User: The target is cyclic pyranopterin monophosphate synthase: MSSTDNTENTHLTHVREDGSAHMVDVTAKSETSRTAVATGRVRTREDVLDMIFDPANEGLPKGDALPVARVAGIMGAKKTPEIIPLCHPLPLGKITVDFTREADAVRIEASVKTRGVTGVEMEALTAVTSAALTVYDMIKAVDKHAVIDDIRVLAKSGGKSGDWDVR

The starting design is a 67-residue minibinder: RSEELLQFLEALREMREFYLRYLAGEPQNPDAEPDEEYTKEDFEQFKKDYPVILRYYEAAVAAEAAQ

Folding the sequences together gives this model.
Amino acid sequence: MSSTDNTENTHLTHVREDGSAHMVDVTAKSETSRTAVATGRVRTREDVLDMIFDPANEGLPKGDALPVARVAGIMGAKKTPEIIPLCHPLPLGKITVDFTREADAVRIEASVKTRGVTGVEMEALTAVTSAALTVYDMIKAVDKHAVIDDIRVLAKSGGKSGDWDVR
Amino acid sequence: RSEELLQFLEALREMREFYLRYLAGEPQNPDAEPDEEYTKEDFEQFKKDYPVILRYYEAAVAAEAAQ
């Protein structure tokens, strides 16, 4: 009795589709690919932004913030189920974390891809948040009043809600 | 602190492994679709980051040992 429950969705799909097409449709179609993009920022003074972004600057006391923050963001995305109790572990694909300079902030953008039935917006948000915390840690010796804000999802594709992009 | 250093080390090893597979023309992850894999541009960024991360790691190890 216990083994039949896992195959009933497959049987229902099989009844509506040819058996070989069902297996190809479930495993081969890119419609199971999921992407999410999130953003956030660390607001700080212009002289600190020069320390982060200007290659002619002497830089931050702790060293270059962005390489460390990028790794932290990737680690954060992978650790999402450890941080967000209702998120299940997902097999994540490509994780990228990018930084750009705004007039008063480091702008962070994270993109996470997976193949599965669940979206990855929480993984993208966790990547941004972890990267932002790391930027803050790297600059706090020169600006202890930096502000992390504007953390939000920018775009997602695939999944139950469909695609959208509010960049 | 030791656990955090281990996590940085594991992240570096993972990215290096993906890069070696990329150079060999091999799949970076056996289950990944092509658009789920790191690109040349991503690895160029990693190559710029790596010496910085390594110095950060070495400094942290030295600080831990001096304790």

What does the site look like?

Advisor: The target's helices contribute Pro67, Val68, Arg70, Val71, Met75, Lys78, Lys79 and Met138. Its strands add Ser33, Gly93 through Thr96, Lys113 and Arg115, and its loops Asp64 and Leu92. Every structure and binding change discussed here is a model's prediction, not a measurement.

User: True or false: Asp42Lys would cost the binder some binding.

Advisor: True, predicted binding falls. The change reverses a charge in the binder's second helix, but neither design docks reliably, so contacts cannot explain the loss. The starting design remains the template, the best so far, on which each variant is built.

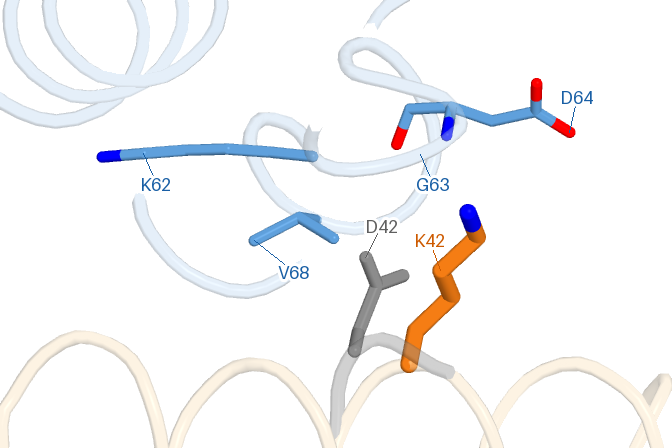
Asp42Lys near target Lys62, Asp64 and Val68 (blue), with the old binder laid onto the new pose, the old side chain gray and the new orange. Here and below, any dashes link polar atoms that lie close in one sampled model; the text follows the consensus of the predictions, so the two can differ.

User: Were the binder to carry Glu33Trp, Tyr38Leu and Asp49Val, how would it fare?

Advisor: Likely worse than the template. Two acids become hydrophobic and a loop tyrosine loses its ring. The pose is still uncertain, and no single change can be blamed.

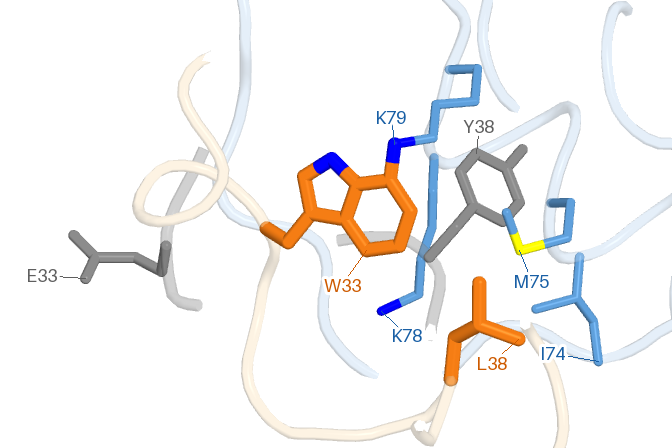
Tyr38Leu and Glu33Trp near target Met75, Lys78 and Lys79, with the old binder laid onto the new pose.

User: Would you keep or drop Phe8Leu with Glu10Pro?

Advisor: Keep it; predicted binding improves, and this becomes the template. The binder now has a defined pose, although neither of these first-helix residues touches the target consistently. The benefit may be indirect and could come from either change.

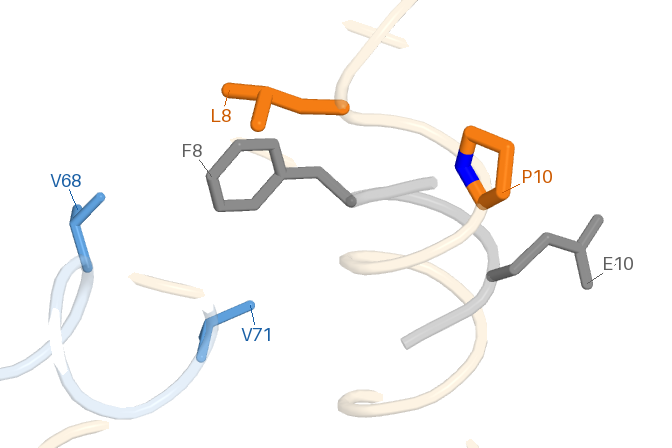
Phe8Leu and Glu10Pro with target Val68 and Val71.

User: True or false: Tyr38Trp would weaken binding.

Advisor: True, and the predicted loss is large. In the binder's loop, Tyr38 rests against target Lys94 and Ile95 and hydrogen-bonds to the latter's backbone. With tryptophan, no reliable pose emerges. Its bulkier ring lacks the hydroxyl and probably cannot reproduce that fit.

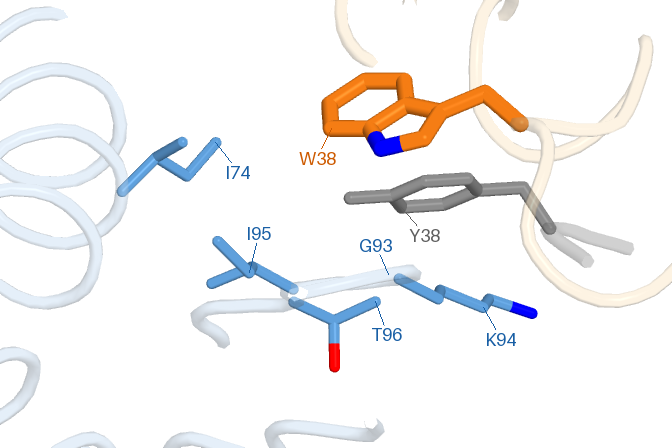
Tyr38Trp with target Gly93, Lys94, Ile95 and Thr96.

User: How would a variant with Glu14Tyr and Tyr56Val fare?

Advisor: Likely worse than the template. Binder Glu14 forms a salt bridge with target Lys78, and binder Tyr56, in the second helix, leans on target Val68. With the charge removed from one and the ring from the other, docking becomes uncertain. Either loss could be responsible.

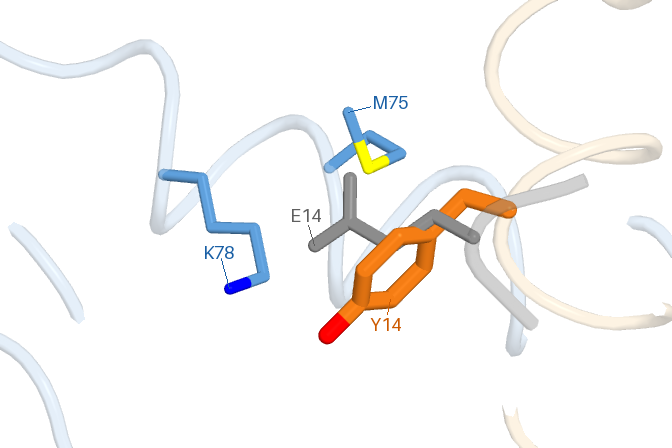
Glu14Tyr with target Met75 and Lys78.

User: Keep or drop Glu14Leu with Leu23Arg?

Advisor: Drop it; modelled binding suffers, and the pose is again unclear. Leucine cannot form the salt bridge to target Lys78. Binder Leu23 has no consistent target contact to lose, which points toward position 14 without proving it.

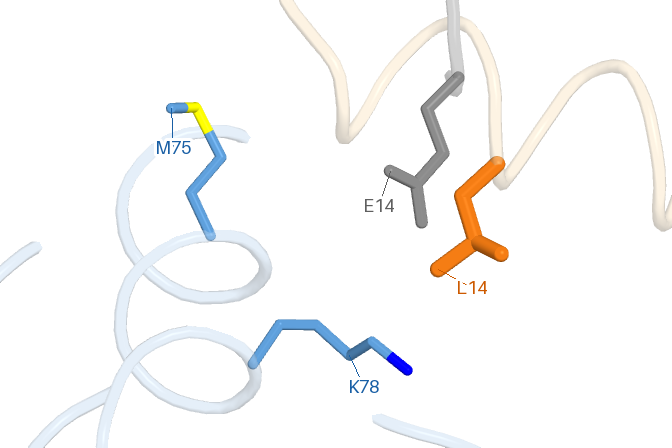
Glu14Leu with target Met75 and Lys78.

User: True or false: Pro10Glu, Asn29Phe and Glu37Gln together would cost binding.

Advisor: False; predicted binding rises sharply, and all three enter the template. Where binder Asn29 only grazes target Leu92 and Gly93, phenylalanine lies against Gly93 and Lys94, plausibly because glycine leaves room for a flat ring. Binder position 37 goes from brushing target Lys94 to making a backbone hydrogen bond with it. The restored Glu10 has no lasting contact, but removing proline may steady the binder's helix. Contacts also shift elsewhere, and the credit cannot be divided.

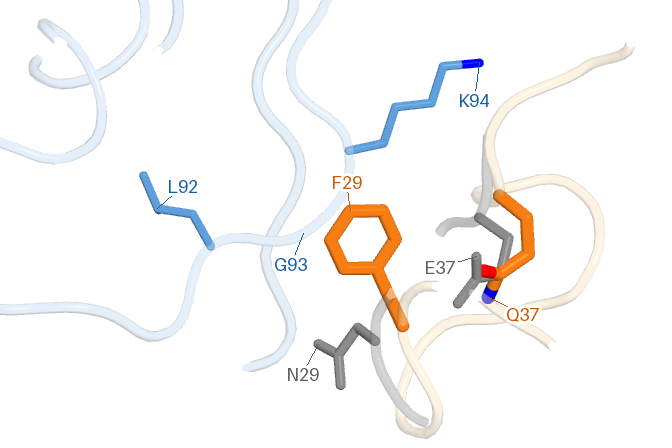
Asn29Phe and Glu37Gln with target Leu92, Gly93 and Lys94.

User: Were the binder to carry Phe29Ile, Asp31Met and Glu36Arg, how would it compare?

Advisor: Likely far worse than the template, with no dependable pose. Besides removing the ring at 29, this replaces binder Asp31, which skims target Arg115, and binder Glu36, which hydrogen-bonds to target Ser33 and sits against Lys113. Arginine may be repelled by that basic patch, though its effect is not isolated.

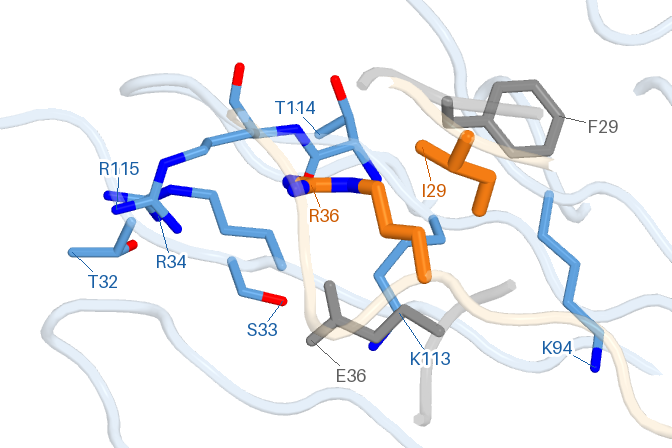
Glu36Arg and Phe29Ile near target Ser33, Lys94, Lys113 and Arg115, with the variant laid onto the template's pose.

User: Would you keep the Tyr38His variant or drop it?

Advisor: Drop it; predicted binding suffers badly and the docking loses definition. Histidine is aromatic, but perhaps too short to reach the backbone of target Ile95 and too small to cover Lys94. Together with the tryptophan result, this suggests a fit specific to tyrosine.

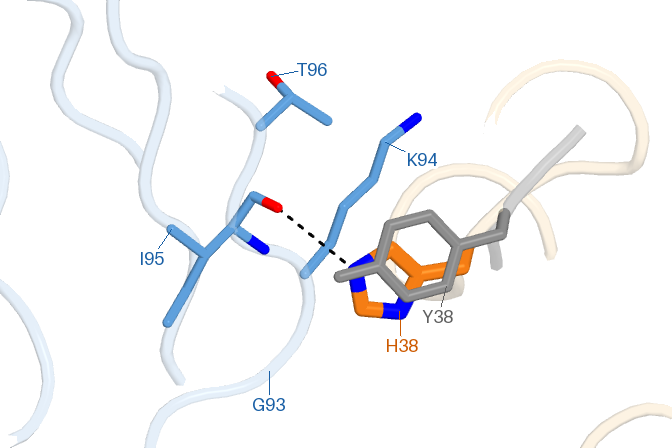
Tyr38His with target Gly93, Lys94, Ile95 and Thr96.

User: True or false: Phe29Asp would reduce binding.

Advisor: True, the model predicts a steep drop. A small charged group replaces the ring that covers target Gly93 and Lys94, and the binder has no settled placement. Despite the nearby lysine, this spot appears to favor nonpolar packing over an acid.

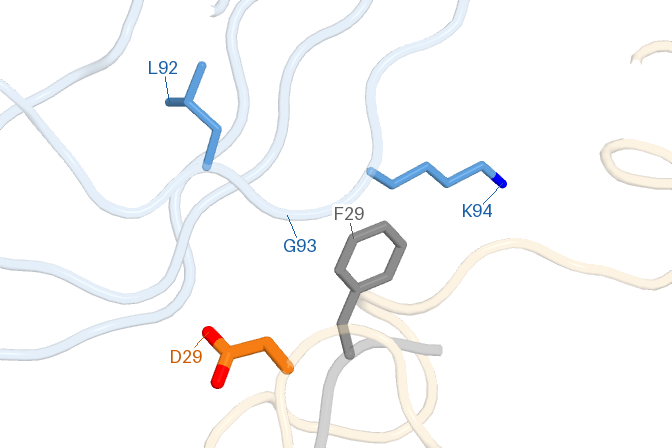
Phe29Asp with target Leu92, Gly93 and Lys94.

User: How would the binder fare with Gln7Glu?

Advisor: Likely better than the template, which it now replaces. Glutamine rests on target Met75, whereas the similarly sized glutamate forms a salt bridge with target Lys79, the probable source of the gain. Binder Leu8 also meets target Val71, binder Ala11 moves from that valine to Met75, and binder Asp31 gains a backbone hydrogen bond with target Arg115. Some second-helix contacts are lost.

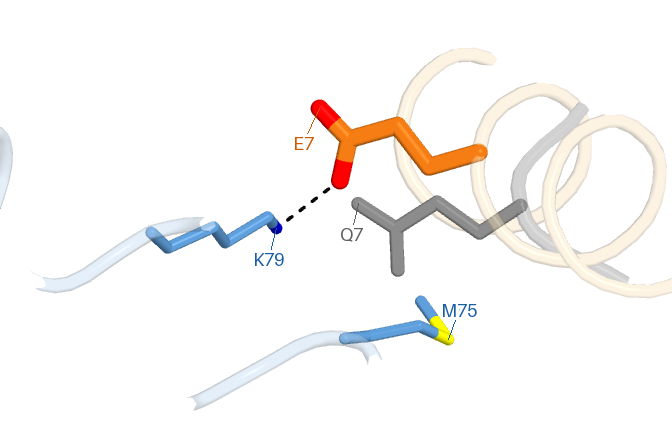
Gln7Glu with target Met75 and Lys79.

User: Keep or drop Glu36Asp?

Advisor: Either way; predicted binding hardly shifts, so the template retains Glu36. Both acids hydrogen-bond to target Ser33 and lie against Lys113. The shorter one trades a salt bridge with target Arg115 for one with Lys113, so this patch seems to accept either length.

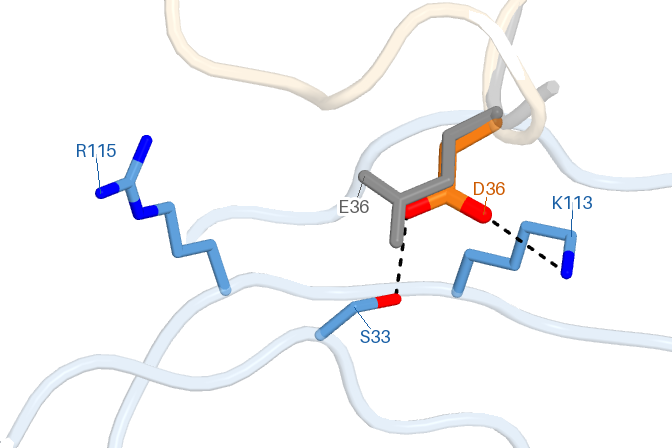
Glu36Asp with target Ser33, Lys113 and Arg115.

User: True or false: Asp35Glu would cost some binding.

Advisor: True, computed binding declines. This loop residue only brushes target Lys113 as aspartate, and Ser33 and Lys113 as glutamate. Farther away, binder Leu8 loses touch with target Val71, but the local contacts offer no clear explanation.

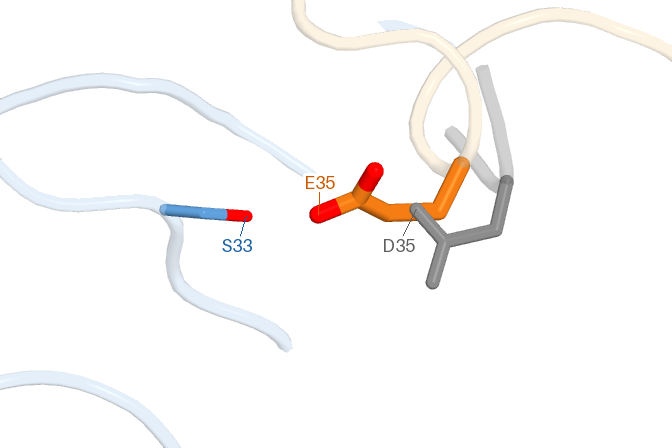
Asp35Glu with target Ser33.

User: Were the binder to carry Glu7Gln, Glu14Lys and Asp31Glu, how would it do?

Advisor: Likely far worse than the template. Binder position 7 gives up target Lys79 and returns to Met75. Position 14 loses its salt bridge to target Lys78, which may repel the new lysine, and position 31 loses its backbone hydrogen bond with target Arg115. The drop exceeds the earlier gain from Gln7Glu, suggesting that at least one of the other changes also hurts.

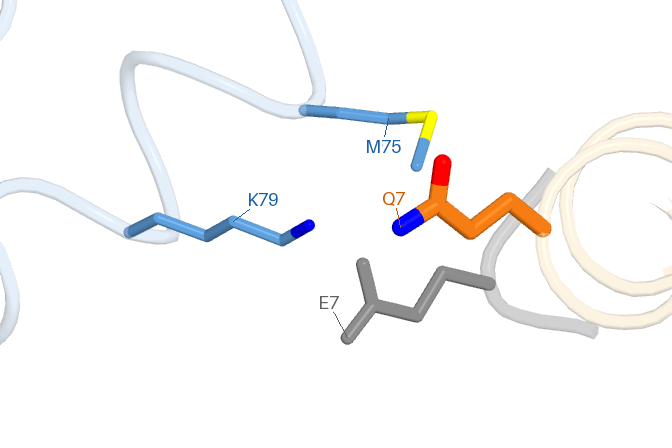
Glu7Gln with target Met75 and Lys79.

User: Would you keep Glu7Trp or drop it?

Advisor: Drop it; binding is expected to weaken. Tryptophan settles on target Val71 and Ala72 but forfeits the salt bridge to Lys79. Although other contacts appear, those that binder Leu8, Ala11 and Asp31 gain with Glu7 disappear. The added hydrophobic contact apparently does not make up the difference.

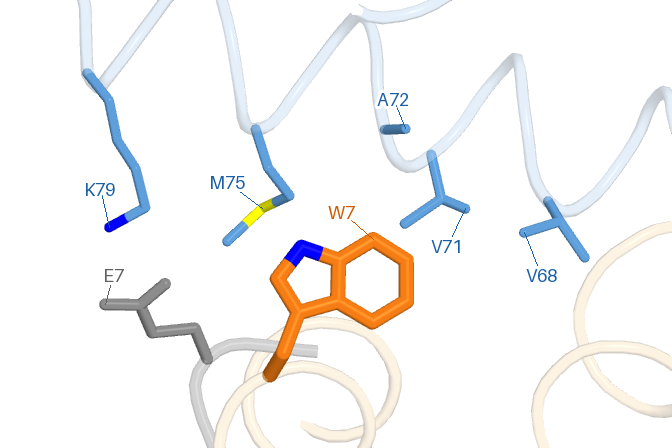
Glu7Trp with target Val71, Ala72, Met75 and Lys79.

User: True or false: Glu7Trp combined with Asp49Val would cost binding.

Advisor: True, and by a wide predicted margin. Tryptophan again gives up target Lys79, this time resting on Met75. Binder Asp49 sits against target Pro67 and forms a salt bridge with Arg70, whereas valine contacts Pro67, Val68 and Val71 in a shifted pose. Since Glu7Trp alone costs less, Asp49Val probably adds to the damage by removing a charge pair that positions the second helix.

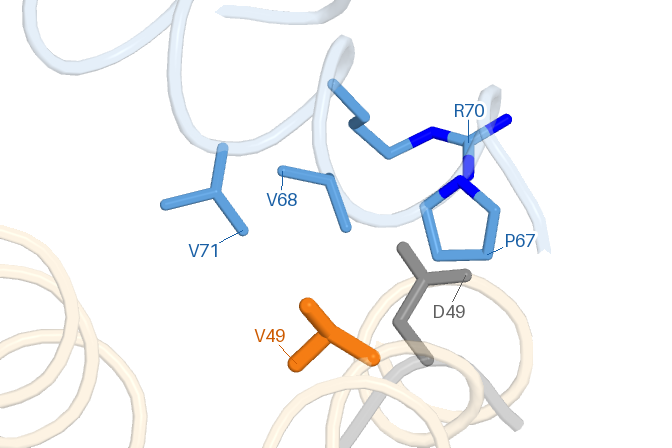
Asp49Val with target Pro67, Val68, Arg70 and Val71.

User: Which design comes out best overall?

Advisor: The template carrying Gln7Glu, Phe8Leu, Asn29Phe and Glu37Gln: RSEELLELLEALREMREFYLRYLAGEPQFPDAEPDEQYTKEDFEQFKKDYPVILRYYEAAVAAEAAQ

It is predicted to bind far better than the starting design, with a confidently modelled interface.

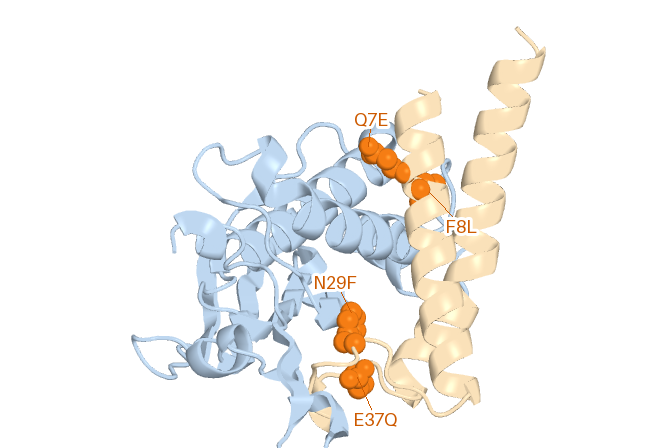
The final complex, with the target pale blue, the binder pale orange and side chains that differ from the start as orange spheres.

User: What does this target want from a binder?

Advisor: The predictions favor acids facing the target's basic residues, around a compact hydrophobic contact. Binder Glu7, Glu14 and Asp49 pair with target Lys79, Lys78 and Arg70 respectively, though only position 7 is tested alone. Binder Leu8, Ala11, Val52, Ile53 and Tyr56 cover the target's Pro67, Val68, Val71 and Met75.

Along the target strand from Gly93 to Ile95, the predictions favor phenylalanine at binder position 29 and tyrosine at 38, with binder Asp42 pairing with target Lys94. Binder Glu33 and an acid of either length at 36 suit the patch around target Lys113 and Arg115.

They disfavor replacing either of those loop aromatics, lengthening binder Asp35, and exchanging the salt-bridging acids for hydrophobic or positive side chains, even where new packing appears.